Redesigning a nanobody against a Cro/CI family regulator from Eikenella

The target was a Cro/CI family transcriptional regulator from Eikenella, possibly just one domain of the protein. Its binding site combined a run of beta strand with neighboring helices and loops. The binder was a nanobody of 126 residues, numbered here sequentially along the chain, as is the target, and not by an antibody scheme. All structures and outcomes below were predicted by computer, and none was tested experimentally.

Target sequence: MEKVPLLEYARKNGQYRTAKDLKISQGAVSKAISSGRNIFVYHKNGKLFAEEIRAFPVARHERREVG

Starting binder sequence: EVQLVESGGGLVQPGGSLRLSCAASGRTFSSYAMAWFRQAPGQEREFVAGISSAGIVLLYADSVRGRFTNSRDNSKNTLYLQMNSLRAEDTAVYYCAANRGDGFSQFPSEDDVDYWGQGTLVTVSS

Folding the sequences together gives this model.
Amino acid sequence: MEKVPLLEYARKNGQYRTAKDLKISQGAVSKAISSGRNIFVYHKNGKLFAEEIRAFPVARHERREVG
Amino acid sequence: EVQLVESGGGLVQPGGSLRLSCAASGRTFSSYAMAWFRQAPGQEREFVAGISSAGIVLLYADSVRGRFTNSRDNSKNTLYLQMNSLRAEDTAVYYCAANRGDGFSQFPSEDDVDYWGQGTLVTVSS
């Protein structure tokens, strides 16, 4: 029901616990947080889930090149 | 090695629903992150939805947010995409994809895909 930003969840519970709860590596949790990924954690039917919404693609035909 | 077979595509009216399935052959389905991509005529193949190996971390393209639900049943080696409120722009060939990584950090680039299915056509038209 209520969605909590991954950063807030990890601050409350620790990154190790967060990784265990989401069944992903602690490195993946750390990287997601440091990269600023827009991820929310929530419960559904007593189970924990996380969801990310990505802007994809943003003006894909305009991927300029430098050089 | 994994073989992926999609099913459930078809013709549907705008506002309708379809459920796609992707059956995987392989003893290690539960160790793969899975995703759906789609390709409309004249367009690049684009990411639609991803799901971690345990089914707990879900990723969605903004264009399908709130309309599509990705899920998996590891006991049946099957990936699902529930598509609701379909629009004409959802018309595409939908591909099942698998990646051996941790399932979280590597989508939405098709360069990260280790295995592809053959695709199933979804047509949304009056």

In the starting model, the binder's CDR2 loop and adjoining framework lay along a target strand. Binder residues Ile56, Leu58, Tyr60 and Asp62 made backbone-to-backbone hydrogen bonds with the target's Ala50, Glu52 and Arg54, much as strands pair in a sheet. The CDR3 loop reached the target's Arg37 and Arg54. Each step made one or more replacements in the running best, the most favorable binder up to that point, and was compared with it.

The first step was Phe107Ile, in CDR3, and with it in place the binder was predicted to bind about as well as before. Phe107 had made a backbone hydrogen bond to the target's Arg54, whereas isoleucine packed against that residue. The binder also lost packing between its Val57 and target Ile24, and between its Pro108 and target Arg54. The aromatic ring seemed dispensable, but removing it offered no advantage, so Phe107 stayed.

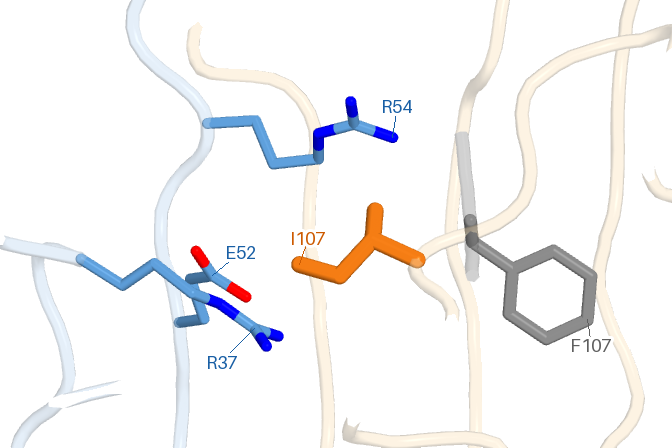
Phe107Ile near target Arg37, Glu52 and Arg54, with the old side chain gray, the new one orange and target residues blue. These views use one predicted model apiece and draw its polar contacts as dashes; a bond that most other predictions lack is treated as absent in the text.

In this binder, the CDR3 replacement Phe104Leu boosted predicted binding. Phenylalanine had offered only a backbone hydrogen bond to the target's Arg37. Leucine kept that bond and packed against target Ala28, Ala32, Arg37 and Ile39, while the binder's Asp102 settled against target Ile24. A smaller, more flexible hydrophobic side chain probably fitted this largely nonpolar patch better than a rigid ring. The variant became the running best.

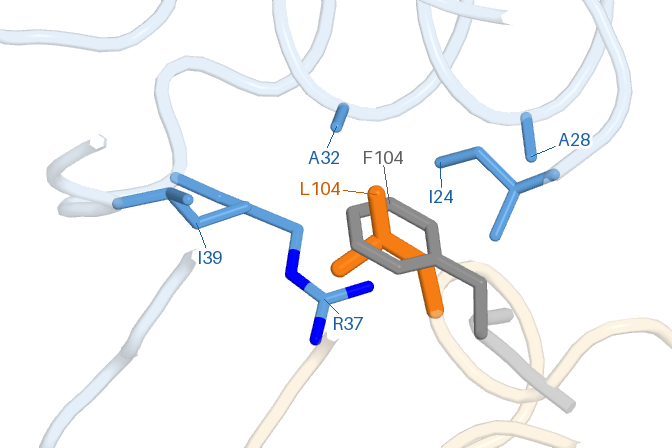
Phe104Leu with target Ile24, Ala28, Ala32, Arg37 and Ile39.

Applied to the running best, Ala54Glu in CDR2 disfavored binding in the model. Both alanine and glutamate packed against the target's Lys23. Opposite charges might have been expected to pair, but no salt bridge appeared. The carboxylate may have given up surrounding water without gaining a partner, although the contacts did not establish a cause. Alanine was retained.

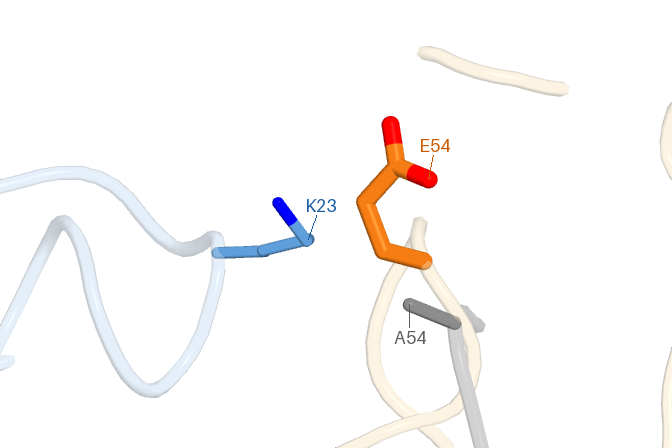
Ala54Glu beside target Lys23.

The Asp102Lys variant, altered in CDR3, was predicted to bind the target less well. Aspartate had rested against the target's Ile24, but the lysine variant could not be placed reliably, leaving its contacts unknown. A long, positive side chain may have been unsuitable in a loop facing the target's Lys31 and Arg37. The replacement was discarded.

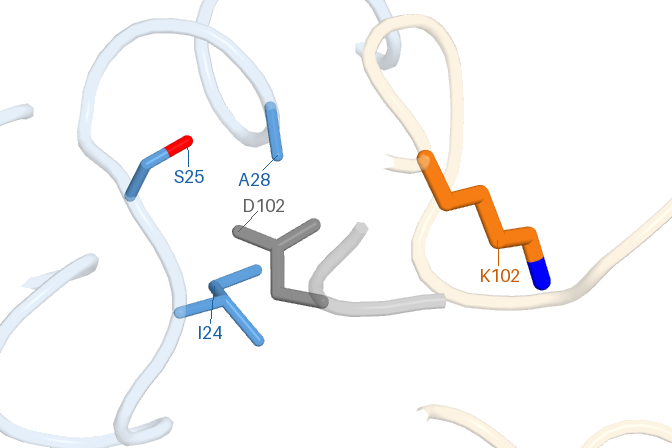
Asp102Lys near target Ile24, Ser25 and Ala28, with the variant laid onto the earlier design's pose.

Leu104Gln, compared with the running best, gave weaker predicted binding. Leucine had covered the target's Ala28, Ala32, Arg37 and Ile39, and with glutamine no dependable arrangement of the complex emerged. The two side chains are similar in size, so the likely difficulty was a polar amide facing nonpolar surface. Leucine remained.

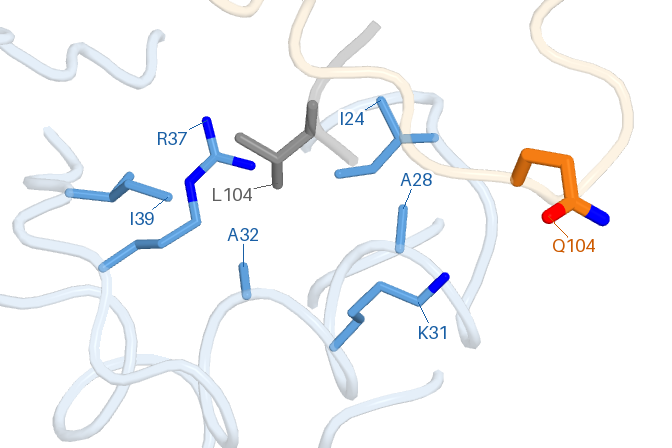
Leu104Gln laid onto the earlier design's pose, among target Ile24, Ala28, Lys31, Ala32, Arg37 and Ile39.

Under Leu59Arg, in CDR2, predicted binding was far worse, and the replacement was rejected. Leucine had only grazed the target's Arg37 and Glu52, yet the arginine variant had no trustworthy pose. Arginine could in principle have paired with the glutamate, but it would also have brought bulk and positive charge close to the target's own arginine, which may have outweighed any attraction.

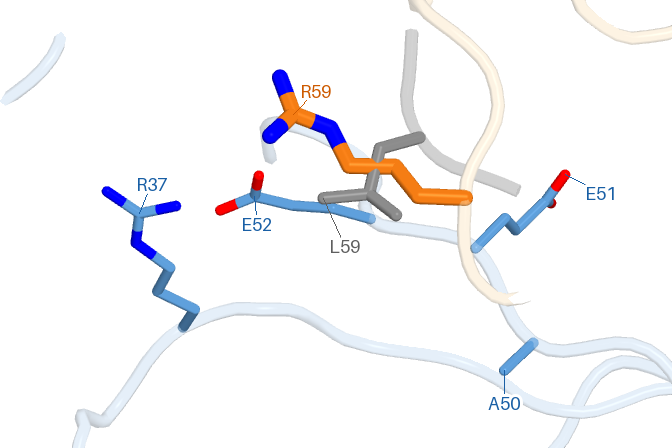
Leu59Arg with target Arg37, Ala50, Glu51 and Glu52.

With Gly55Asn in CDR2, the binder was expected to bind more weakly. Glycine had made only glancing contact with the target's Phe49, and the model could not settle on a position for the variant. The contacts offered little explanation, though a larger residue may have disturbed the turn leading into the binder's paired strand. Glycine was kept.

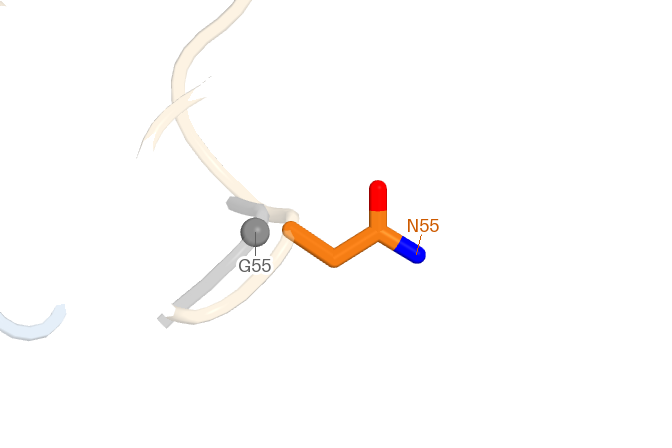
Gly55Asn, with no target residue close enough to be drawn.

The CDR2 replacement Ile56Leu improved this binder's predicted binding. Isoleucine had packed against the target's Leu22, Lys23 and Phe49 and shared a backbone hydrogen bond with target Ala50. Leucine preserved all of this and also reached target Lys47. Because leucine branches one carbon farther from the backbone, it probably spread better over the hydrophobic residues and the hydrocarbon stems of the lysines. The running best now carried Leu56 and Leu104.

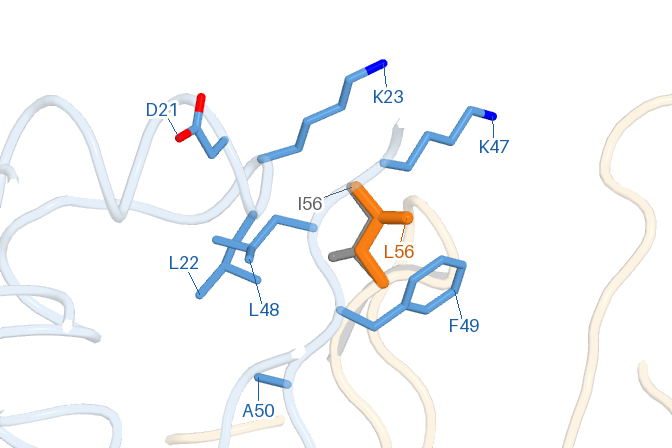
Ile56Leu with target Asp21, Leu22, Lys23, Lys47, Leu48, Phe49 and Ala50.

Applied together, the CDR3 replacements Asn99Ile, Gln106Thr and Phe107Lys lowered predicted binding. Position 99 made no lasting target contact in either form. Thr106 brushed the target's Lys31 and Arg37, while Lys107 lost the phenylalanine's light contact with target Arg37 and Arg54. Elsewhere, the binder's Asp102 gained a hydrogen bond to target Ser25 and its Ser105 packed against target Ala28, but its Leu104 stopped packing against target Arg37. A lysine near two arginines was a plausible liability, though this step could not single it out. None of the three was kept.

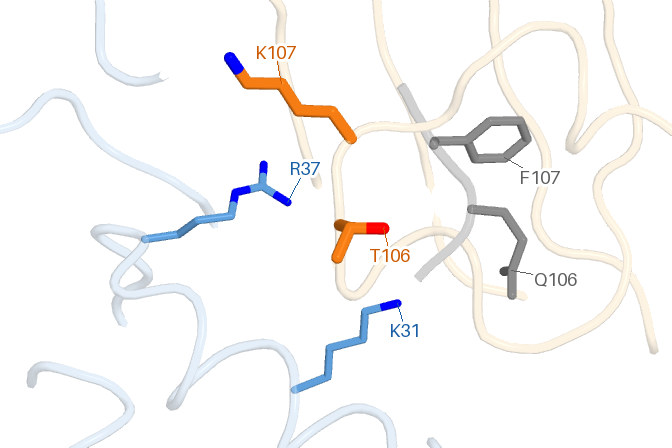
Phe107Lys and Gln106Thr near target Lys31 and Arg37, with the old binder laid onto the new pose.

The variant carrying Gln106Thr alone was predicted to bind about equally well. Neither glutamine nor threonine held a steady contact with the target. This suggested that the preceding decline had involved the other replacements or the combination. The running best was unchanged.

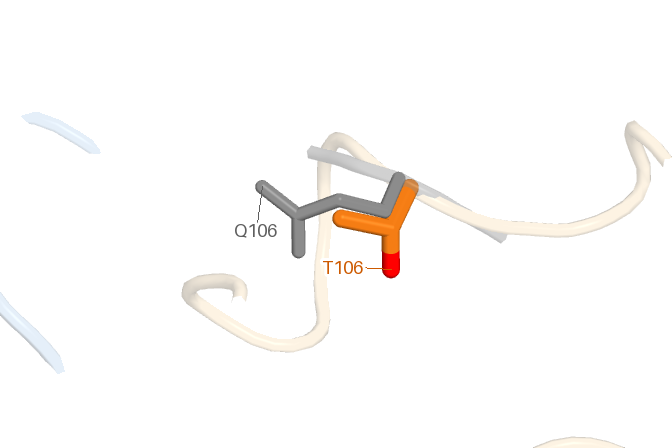
Gln106Thr, with no target residue within drawing range.

Set against the running best, Ser105Asp in CDR3 was equivalent in predicted binding. Like serine, aspartate only skimmed the target's Ala28, Lys31 and Arg37, forming no salt bridge despite its complementary charge. The binder's Asp102 gained hydrogen bonds to the side chain and backbone of target Ser25, while its Leu104 lost packing against target Ile39. These shifts may have offset each other, and serine stayed.

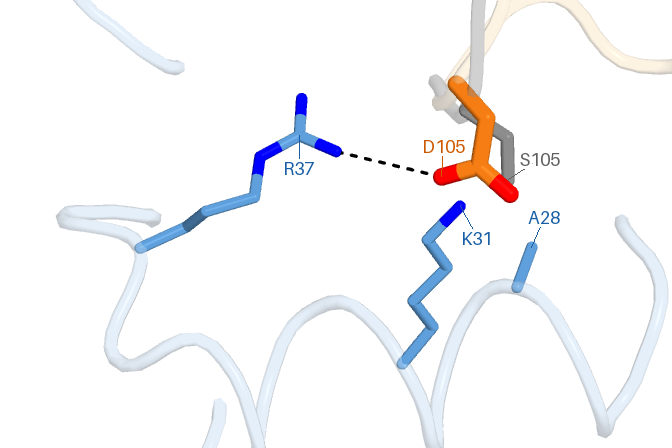
Ser105Asp with target Ala28, Lys31 and Arg37.

Under Asp102Val, modelled binding was worse. Aspartate had been packing against the target's Ile24 and Ala28, whereas valine made only faint contact with target Ser25. The binder's Leu104 gained packing against target Ile24 but lost it against target Arg37. Since lysine had also fared poorly here, the short acidic side chain probably helped to position the loop. Aspartate was retained.

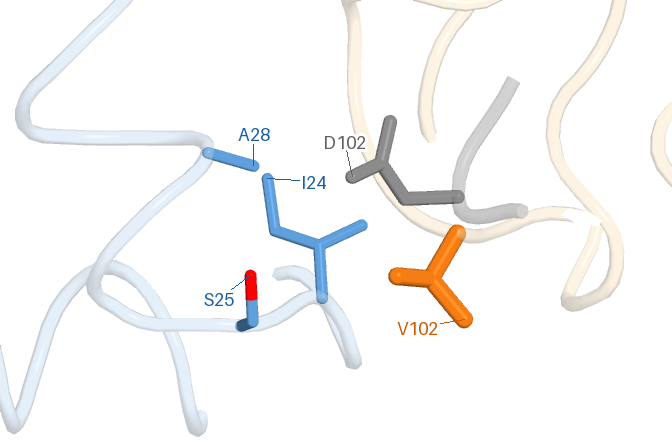
Asp102Val with target Ile24, Ser25 and Ala28.

With Ser105Asp, Gln106Thr and Pro108Tyr all present in CDR3, the binder was predicted to bind better. Asp105 now packed against the target's Lys31 and formed salt bridges with both Lys31 and Arg37. Thr106 made a backbone hydrogen bond to target Arg54, and Tyr108 kept proline's packing against Arg54 while adding a hydrogen bond to target Arg37. The binder's Phe47 and Phe107 also engaged target Arg54, through packing and a backbone hydrogen bond respectively. In exchange, binder Asp102 stopped packing against target Ala28, and binder Leu104 against target Ile39.

The first two replacements had each been neutral alone, so removing the proline may have freed the loop to use them. Pro108Tyr was never tested by itself, however, and the gain belonged to the group. All three entered the running best.

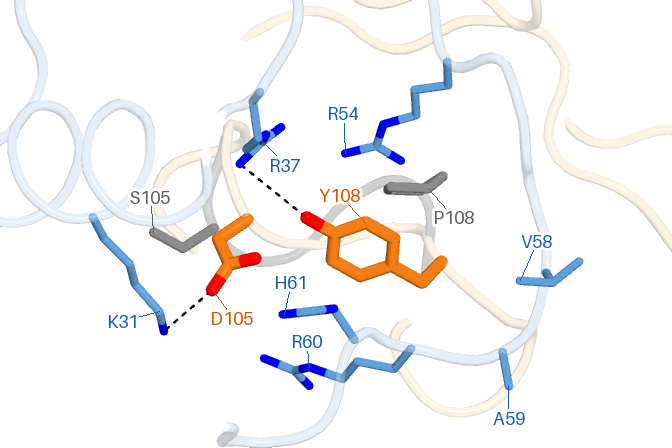
Pro108Tyr and Ser105Asp with target Lys31, Arg37, Arg54, Val58, Ala59, Arg60 and His61.

In this binder, Ala54Asp, Leu104Asp and Tyr108Asp together sharply reduced predicted binding, and no credible pose was found. The original residues had packed against the target's Lys23, its Ala28 and Arg37, and its Arg54, respectively. Although each site included a positive residue, exchanging nonpolar surface for carboxylates probably sacrificed too much packing. That reading agreed with the earlier polar replacements at binder positions 54 and 104. The set was dropped.

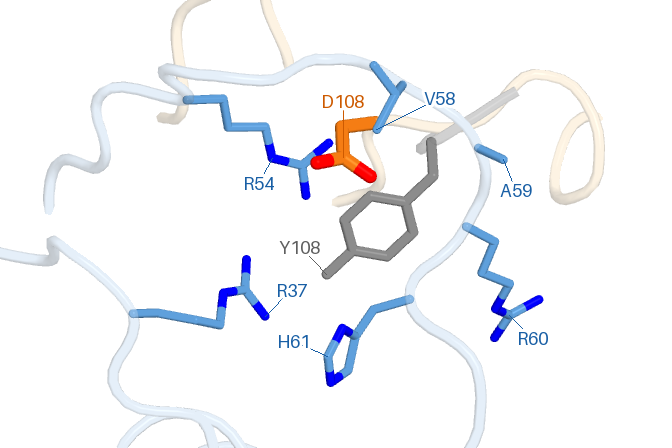
Tyr108Asp laid onto the earlier design's pose, near target Arg37, Arg54, Val58, Ala59, Arg60 and His61.

Applied to the running best, Gly55Ser, Thr106Ser and Tyr108Leu were collectively neutral for predicted binding. Ser55 grazed the target's Phe49 as glycine had, and Ser106 kept the backbone hydrogen bond to target Arg54. Leu108 made only light contact with target Arg37 and Arg54, and the binder's Asp105 lost its salt bridge to target Lys31. In possible compensation, binder Asp102 bonded to target Ser25 and binder Leu104 packed against target Ile24 and Ala32. Tyrosine thus appeared replaceable in this setting, but the running best stood.

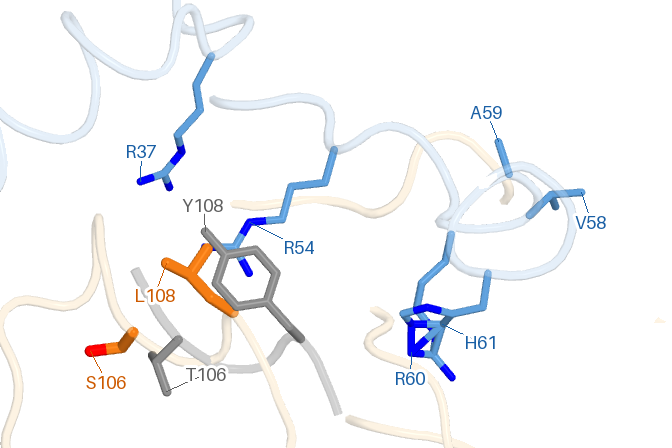
Tyr108Leu and Thr106Ser with target Arg37, Arg54, Val58, Ala59, Arg60 and His61.

The Leu59His variant was expected to bind the target more weakly. Leucine had lain at the fringe of the target's Arg37, Glu52 and Arg54, whereas histidine hydrogen-bonded to Glu52 and packed against Glu52 and Arg54. The binder's Asp102 also gained a bond to target Ser25, but its Leu104 lost packing against target Arg37. The added contacts did not explain the decline. As with arginine, a larger polar group may have crowded the area where CDR3 met the target. Leucine stayed.

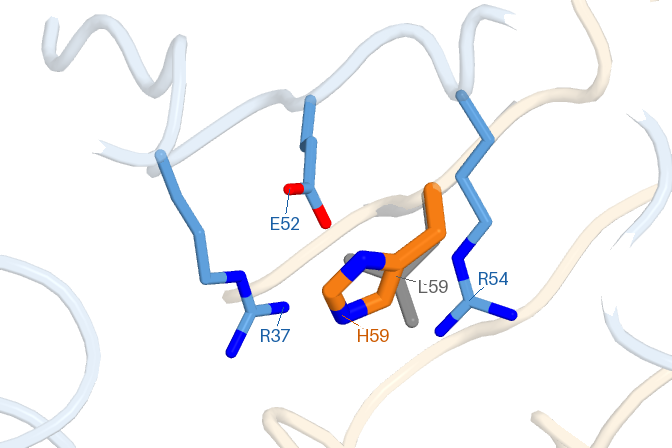
Leu59His with target Arg37, Glu52 and Arg54.

Relative to the running best, the CDR3 combination of Asp102Ser, Thr106Tyr and Asp112Phe was weaker in predicted binding. Ser102 touched the target only lightly, Tyr106 lost the backbone hydrogen bond to target Arg54, and position 112 had no steady contact before or after. Other contacts were reshuffled: the binder's Tyr108 gained a hydrogen bond to target Glu52, for example, while its Phe47 stopped packing against target Arg54 and its Leu104 against target Ala28. No single replacement could be blamed, and none was adopted.

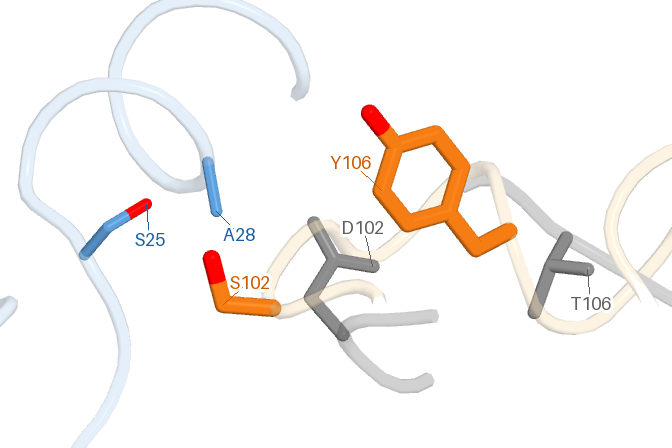
Asp102Ser and Thr106Tyr with target Ser25 and Ala28.

Under Leu59Pro, Asp102Glu and Phe107Tyr, predicted binding was much worse, and the complex could not be modelled with confidence. The binder's Leu59 and Asp102 had made only light contacts, and its Phe107 a backbone hydrogen bond to the target's Arg54. Proline was a reasonable suspect, since it would distort the strand between the binder's hydrogen-bonded Leu58 and Tyr60, but its effect was not isolated. The running best was retained.

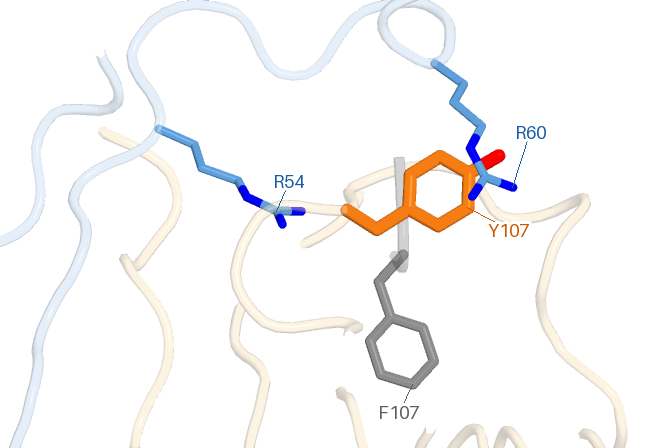
Phe107Tyr near target Arg54 and Arg60, with the variant laid onto the earlier design's pose.

With Leu56Ile, Leu58Phe and Leu59Asp in CDR2, the binder was predicted to bind far less well, and its placement was uncertain. Leu56 had packed against the target's Leu22, Lys23, Lys47 and Phe49, and Leu58 had made backbone bonds with target Ala50 and Glu52. The set undid a favorable replacement, added bulk to the paired strand and put an acid where Leu59 had approached target Glu52. Any of these might have contributed, and all were discarded.

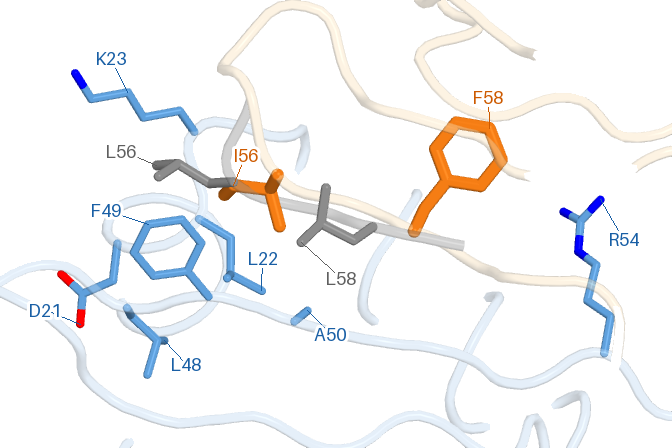
Leu56Ile and Leu58Phe laid onto the earlier design's pose, with target Asp21, Leu22, Lys23, Leu48, Phe49, Ala50 and Arg54.

The best design overall carried Ile56Leu, Phe104Leu, Ser105Asp, Gln106Thr and Pro108Tyr. It was predicted to bind far better than the starting nanobody, with moderate confidence in the modelled interface.

Final binder sequence: EVQLVESGGGLVQPGGSLRLSCAASGRTFSSYAMAWFRQAPGQEREFVAGISSAGLVLLYADSVRGRFTNSRDNSKNTLYLQMNSLRAEDTAVYYCAANRGDGLDTFYSEDDVDYWGQGTLVTVSS

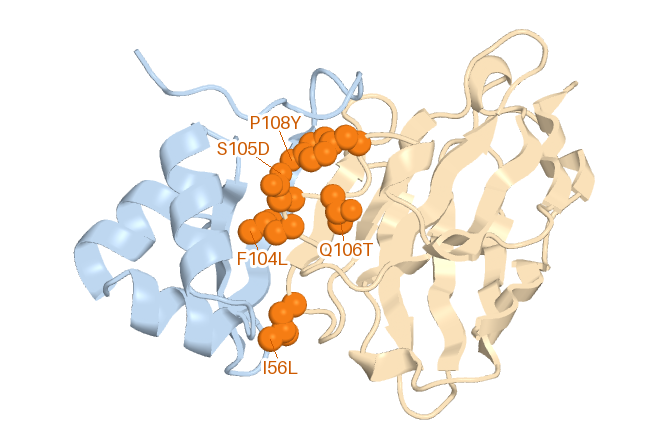
The whole final complex, with the target pale blue, the binder pale orange and the side chains that differ from the start as orange spheres.

For this target, the predictions favored a binder whose positions 56, 58, 60 and 62 paired backbone to backbone with the target strand from Ala50 to Arg54. They favored leucine at two hydrophobic patches: binder position 56 against target Leu22, Phe49 and the flanking lysines, and position 104 against target Ala28 and Arg37. They also favored Asp105, Thr106 and Tyr108 as a group, with the acid bridging target Lys31 and Arg37 and the CDR3 backbone bonding to target Arg54. Binder positions 106 to 108 tolerated some variation.

The predictions favored keeping the binder's Ala54 and Gly55 small, and retaining Leu59 and Asp102 despite their modest contacts. The choices to avoid were polar side chains at binder position 104, large polar or basic ones at 59, lysine or valine at 102, and acids that displaced nonpolar packing merely because a positive target residue lay nearby.